A tyrosine on one strand of the target, a DUF971 domain-containing protein from a Blastocatellia bacterium, meets two helices of the 69-residue minibinder studied here. Nothing was tested in the lab: all structures and effects on binding are computed predictions.

Target sequence: MNAHAAVRPRAIKKIGASELHILWSDGHTSIYRASYLRRHCRCALCVDEWTGRPLLAPEAIPDDLTIVSVELVGQYALHFQWSDGHSTGIYPFAQLRALCPCEQCAGASSSHAPLT

Starting binder: SLEEFVNSPEGQRLHRRVVNRLNKIRHKIEQFGKKHGIDTSGIVSLIELIIKILHKIFNLFNPYKIEQQ

Computed backbone of the complex, before any changes:
Amino acid sequence: MNAHAAVRPRAIKKIGASELHILWSDGHTSIYRASYLRRHCRCALCVDEWTGRPLLAPEAIPDDLTIVSVELVGQYALHFQWSDGHSTGIYPFAQLRALCPCEQCAGASSSHAPLT
Amino acid sequence: SLEEFVNSPEGQRLHRRVVNRLNKIRHKIEQFGKKHGIDTSGIVSLIELIIKILHKIFNLFNPYKIEQQ
Repeated sequence: MNAHAAVRPRAIKKIGASELHILWSDGHTSIYRASYLRRHCRCALCVDEWTGRPLLAPEAIPDDLTIVSVELVGQYALHFQWSDGHSTGIYPFAQLRALCPCEQCAGASSSHAPLT
Repeated sequence: SLEEFVNSPEGQRLHRRVVNRLNKIRHKIEQFGKKHGIDTSGIVSLIELIIKILHKIFNLFNPYKIEQQ
């Protein structure tokens, strides 16, 4: 459980072939490259369901991977078709918010108290 | 109701679990077919159709839109 469980998208935009932009209900905007999201796929073919070990070698995913299509899954997730033919992943919004790659979000777990 | 279920955390968890199991079964069938030289495309397509139907059911009440630019 994380502090972002109640965060919902206000806007979801596919920008060009390789970027997804999400404006969240907390006011934050996340910008994702397709290759980044693909490397973080947690479907049963990319992550061993028993051990949690990655089955996907991240270096096998090209940096120029494209989003063939993106669709909503109910009100809770996105489903992607990737240009490598992979299409088995469902990405809940909580997972997407936690994956935000910006410097602020990527560094949040290592931050100090503000007065230091 | 169906709307309450598809929007509940329980319904969403069940949906993801079912889709993961179906994809894993599909993968095992494909591997079996490759190993034994058997055409499994009919069964694979049926599993894919079931997954698409589940997706469509969850989207019946979806107010969100994805913008393309």

That tyrosine, Y76, initially touches binder Q12, H15, R16 and F58. The binder's second helix continues past target I90, T88 and L45, its loop after the third helix lies along target L72 to Q75, and its tail pairs with the strand bearing target I12 and K14. Each mutant alters the binder and is compared with the working design, the best so far.

The first mutant, P63K, is predicted to strengthen binding greatly. Lysine rests against target Q75, as this loop proline did. Elsewhere, binder N7 gains a hydrogen bond to Q75 and binder Y64 reaches target F93, while binder N62 loses its bond to the target G74 backbone. Removing the rigid proline may let the loop settle better. K63 enters the working design.

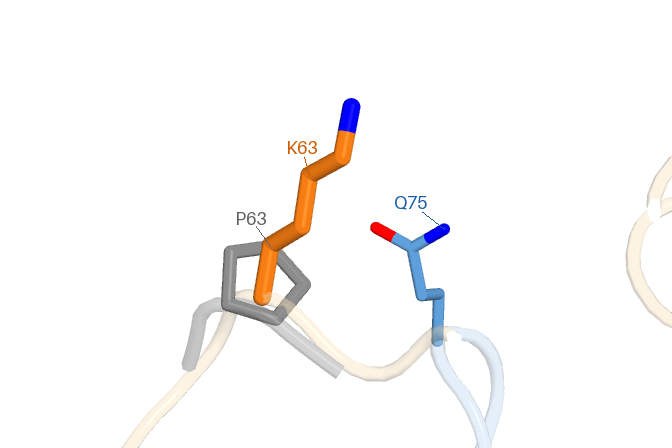
P63K beside target Q75, with the old side chain gray, the new one orange and target residues blue. Throughout, dashed lines are the polar contacts of just the one model drawn; only those that persist from model to model count as bonds in the text.

Q12N, in the second helix, is predicted to be strongly deleterious. The shorter amide still touches target Y76, but binder R16, N20 and F58 lose contact with target I90, A44 and Y76, respectively. In this background, the shortening seems to shift how the helices sit. Q12 stays for now.

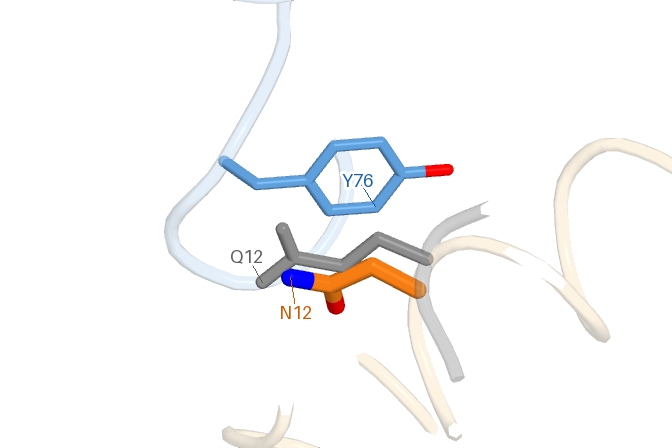
Q12N with target Y76.

With R16V, predicted binding is weaker. Arginine stretches from the second helix across target Y76, I90 and P92, whereas valine misses P92. Binder F58 and N62 also lose contacts. The patch probably suits a long side chain, and R16 is retained.

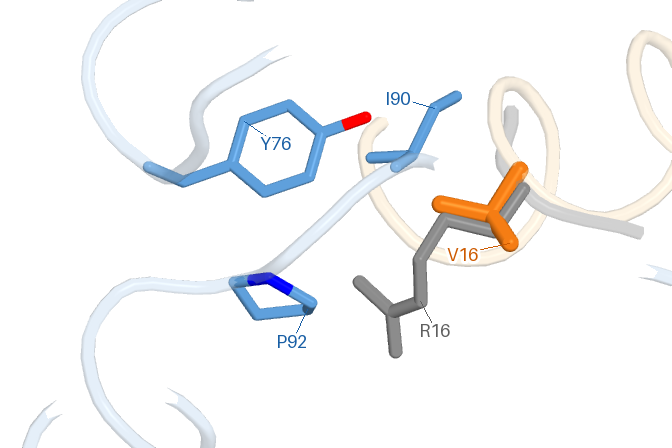
R16V with target Y76, I90 and P92.

Together, S8D, G11N and Q12N are expected to enhance affinity. Binder N12 now adds a hydrogen bond to target Y76 involving the backbone, and binder R16 gains bonds to target Q95 and the I90 backbone. Positions 8 and 11 have no steady target contact before or after, yet Q12N fared badly without these replacements. They may act by stabilizing the start of the second helix, though their separate roles are unknown. All three join the working design.

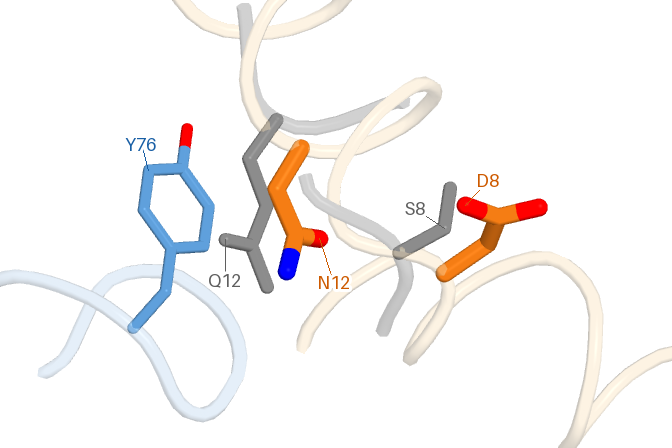
Q12N and S8D, with target Y76.

The mutant N59Q, N62I, Q69M is predicted to weaken binding sharply. Previously, binder N59 hydrogen-bonded to the backbone of target L72 and G74, N62 touched L72, and Q69 paired with the target strand. The mutant cannot be placed reliably on the target, so no single replacement can be blamed. It is set aside.

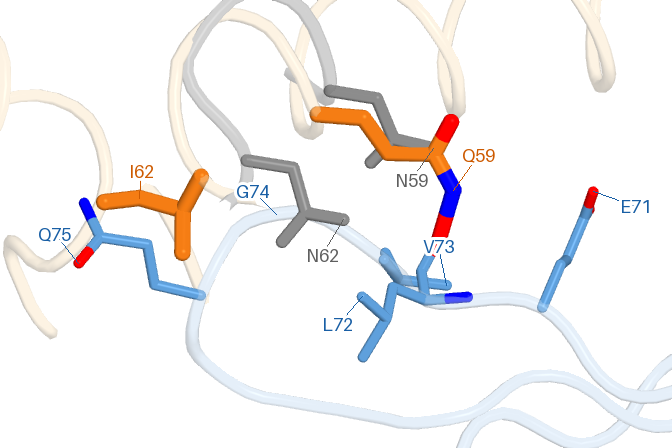
N59Q and N62I near target E71, L72, V73, G74 and Q75.

N23T is expected to reduce affinity. Threonine keeps the asparagine's contact with target T88 and adds one with target L45, so the contacts do not explain the result. Its branched side chain may fit poorly in the second helix. N23 remains.

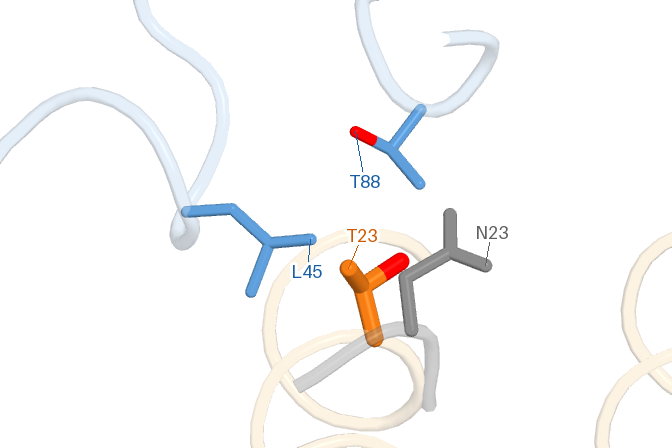
N23T with target L45 and T88.

For H15L, predicted binding is much weaker. This second-helix histidine both lies against target Y76 and hydrogen-bonds to it. Leucine has no polar side-chain atoms for such a bond, which may be why no dependable bound arrangement emerges. H15 is kept.

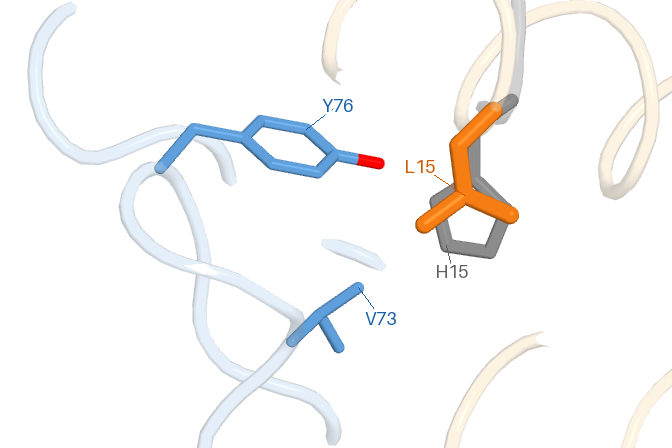
H15L near target V73 and Y76.

Combining N59S, N62S and Y64V is predicted to be highly deleterious. Binder S59 preserves the bonds to the target backbone, and S62 trades contact with target L72 for a bond to the G74 backbone. Binder Y64 had spanned target P9, L72, Q75 and F93, while valine touches only target I12. Losing the large ring is a plausible cause, though it is not isolated here. The working design stands.

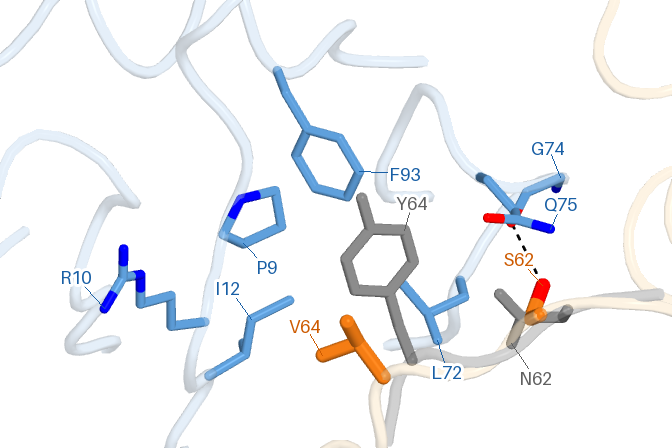
Y64V and N62S among target P9, R10, I12, L72, G74, Q75 and F93.

F61Y, Y64H and E67K together are expected to reduce affinity substantially. The backbone hydrogen bonds at binder positions 61 and 67 survive, but the smaller H64 misses target F93, and K67 loses the contact with target K13, perhaps through charge repulsion. Binder K24 also exchanges a salt bridge with target E49 for a bond to the target A44 backbone. The causes cannot be separated, and none of the three is adopted.

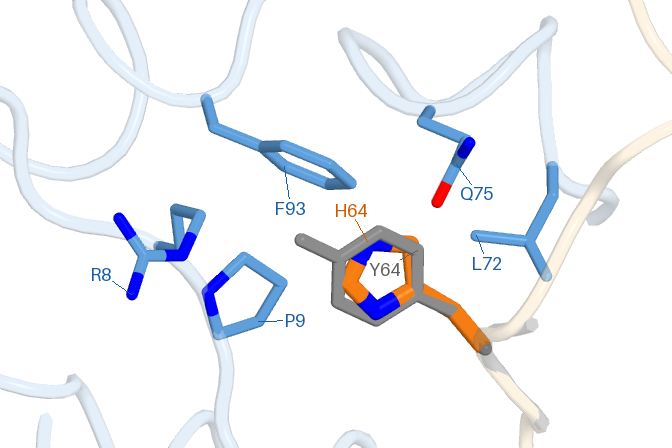
Y64H with target R8, P9, L72, Q75 and F93.

N62T is predicted to be neutral. In this loop, threonine gives up the asparagine's contact with target L72 and hydrogen-bonds to the target G74 backbone. Binder K63 gains a backbone bond to target Q75, while binder K24 loses its salt bridge. These trades may roughly cancel, and N62 stays.

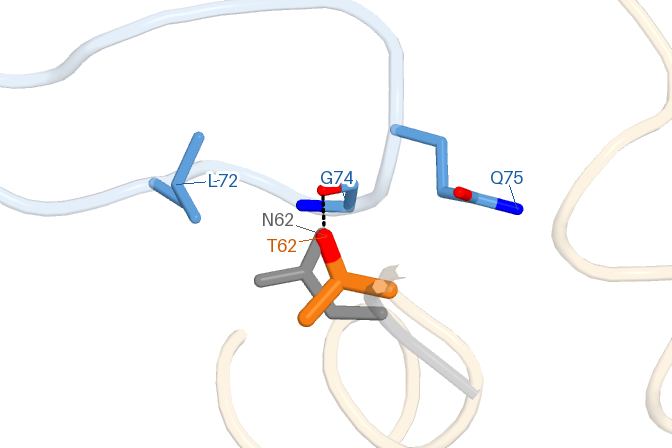
N62T with target L72, G74 and Q75.

The mutant R16S, F61L, E67P is predicted to weaken binding severely. Serine is too short to reproduce the arginine's reach to target I90, P92 and Q95. Proline lacks the backbone NH that binder position 67 can use in strand pairing, and leucine removes a ring from the loop. Any of these might contribute, but the modelled complex is too uncertain to tell. The mutant is dropped.

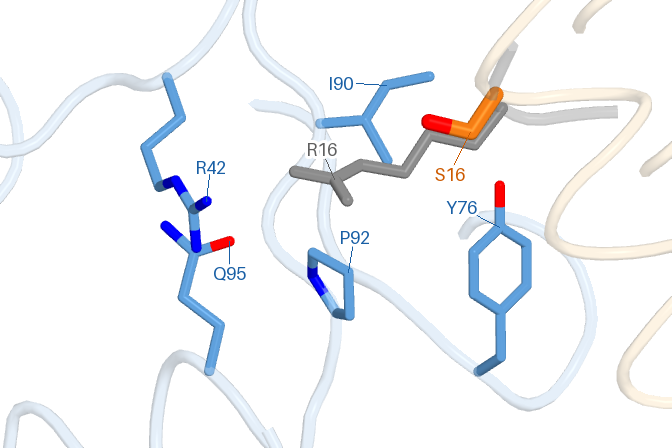
R16S near target R42, Y76, I90, P92 and Q95.

N62H is predicted to be strongly deleterious. Histidine loses the contact with target L72 and only grazes target Q75, without the bond to G74 that threonine made. The binder K24 salt bridge disappears too, but it also did so in the neutral N62T. The bulkier ring probably fits this turn poorly, and N62 is retained.

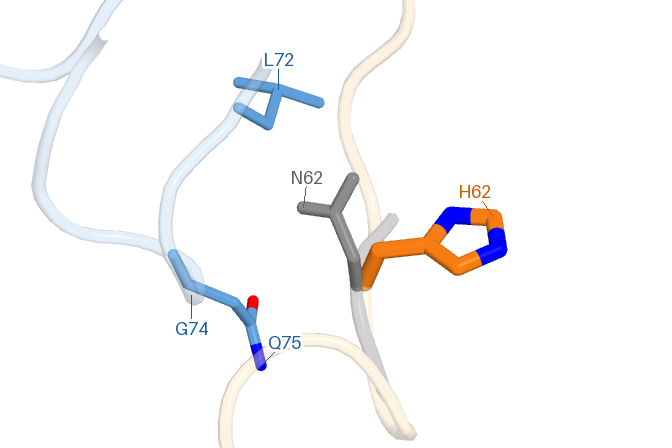
N62H with target L72, G74 and Q75.

With I66V, predicted binding is essentially unchanged. One carbon smaller, valine lets go of target E71 and L72 but holds target I12 and V70. Those hydrophobic contacts appear sufficient at this loop position. The working design keeps I66.

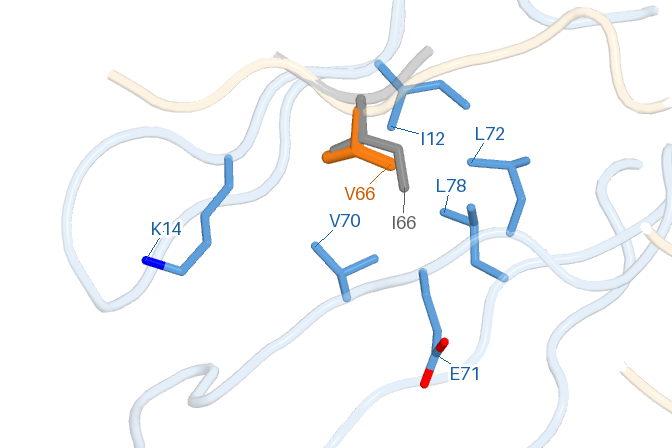
I66V among target I12, K14, V70, E71, L72 and L78.

Introducing R16K, F61V and K63R is expected to reduce affinity greatly. Binder K16 lies across target Y76, I90 and P92 but lacks the arginine's hydrogen bonds to I90 and Q95. Binder V61 loses the backbone bond to target Q75, although R63 makes one. Length alone may not suffice at position 16, but the other replacements cloud that inference. None is carried forward.

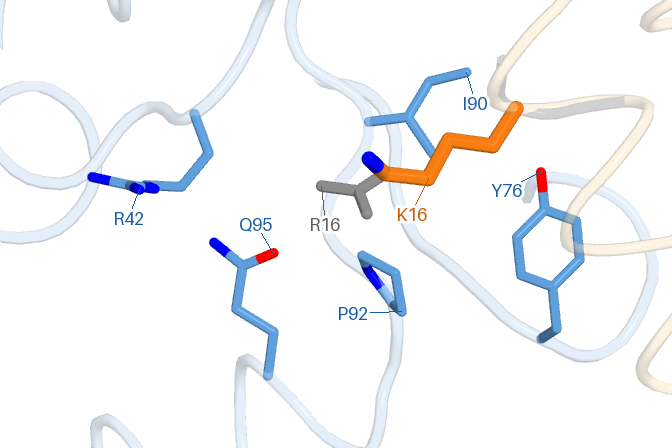
R16K with target R42, Y76, I90, P92 and Q95.

K28D is predicted to be beneficial. Neither side chain at this second-helix position touches the target steadily, and binder K24 loses its salt bridge with target E49, so the contacts offer no explanation. The charge reversal might ease repulsion among the binder's many basic residues. D28 joins the working design.

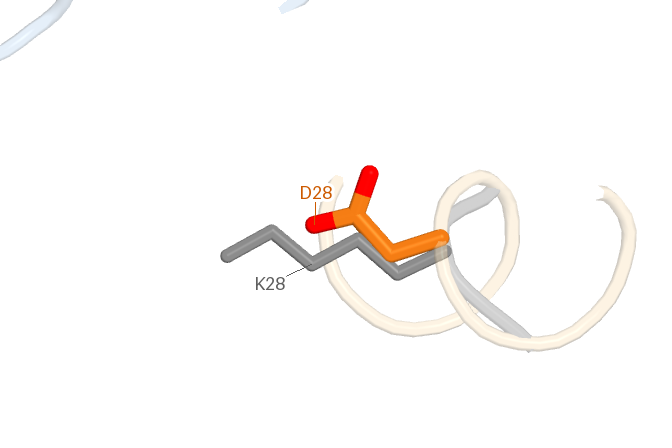
K28D, with no target residue close enough to be drawn.

K65M is predicted to weaken binding considerably. Both side chains merely brush target I12 and L72 from the binder's loop, leaving the result unexplained by contacts. A charged residue may suit this spot better than a hydrophobic one. K65 stays.

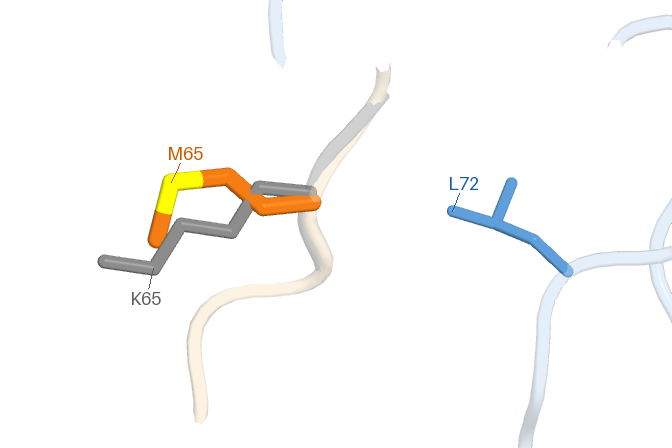
K65M beside target L72.

The best design overall carries S8D, G11N, Q12N, K28D and P63K. Its predicted binding is much stronger than that of the starting binder, and its interface is modelled with confidence.

Final binder: SLEEFVNDPENNRLHRRVVNRLNKIRHDIEQFGKKHGIDTSGIVSLIELIIKILHKIFNLFNKYKIEQQ

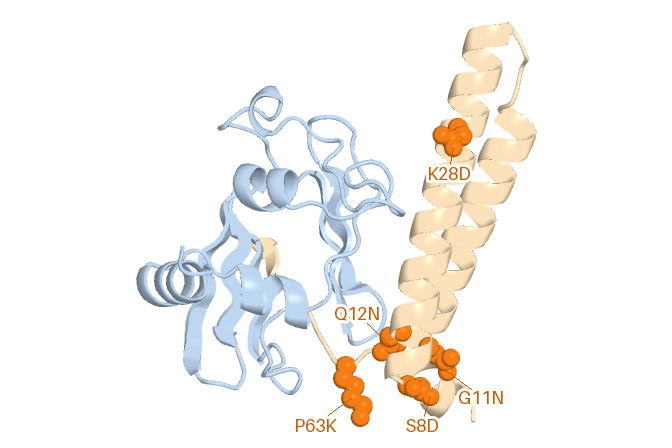
The final complex, with the target pale blue, the binder pale orange and side chains that differ from the start as orange spheres.

Around target Y76, the predictions favor a hydrogen-bonding histidine at binder position 15 and an arginine at 16 that extends to target I90, P92 and Q95. Asparagine at 12 is favored only in the company of D8 and N11. Further along that helix, they prefer asparagine to threonine at 23 and aspartate to lysine at 28.

Along target V70 to Q75, they favor a small polar residue at binder position 62, lysine over proline at 63, and isoleucine or valine at 66. Less certainly, since the evidence comes from combined replacements, they favor keeping N59 for bonding to the target backbone, F61, the large Y64 ring reaching target F93, and a tail able to pair with the target strand at 67 and 69. They disfavor leucine at 15, a short side chain at 16, histidine at 62 and methionine at 65.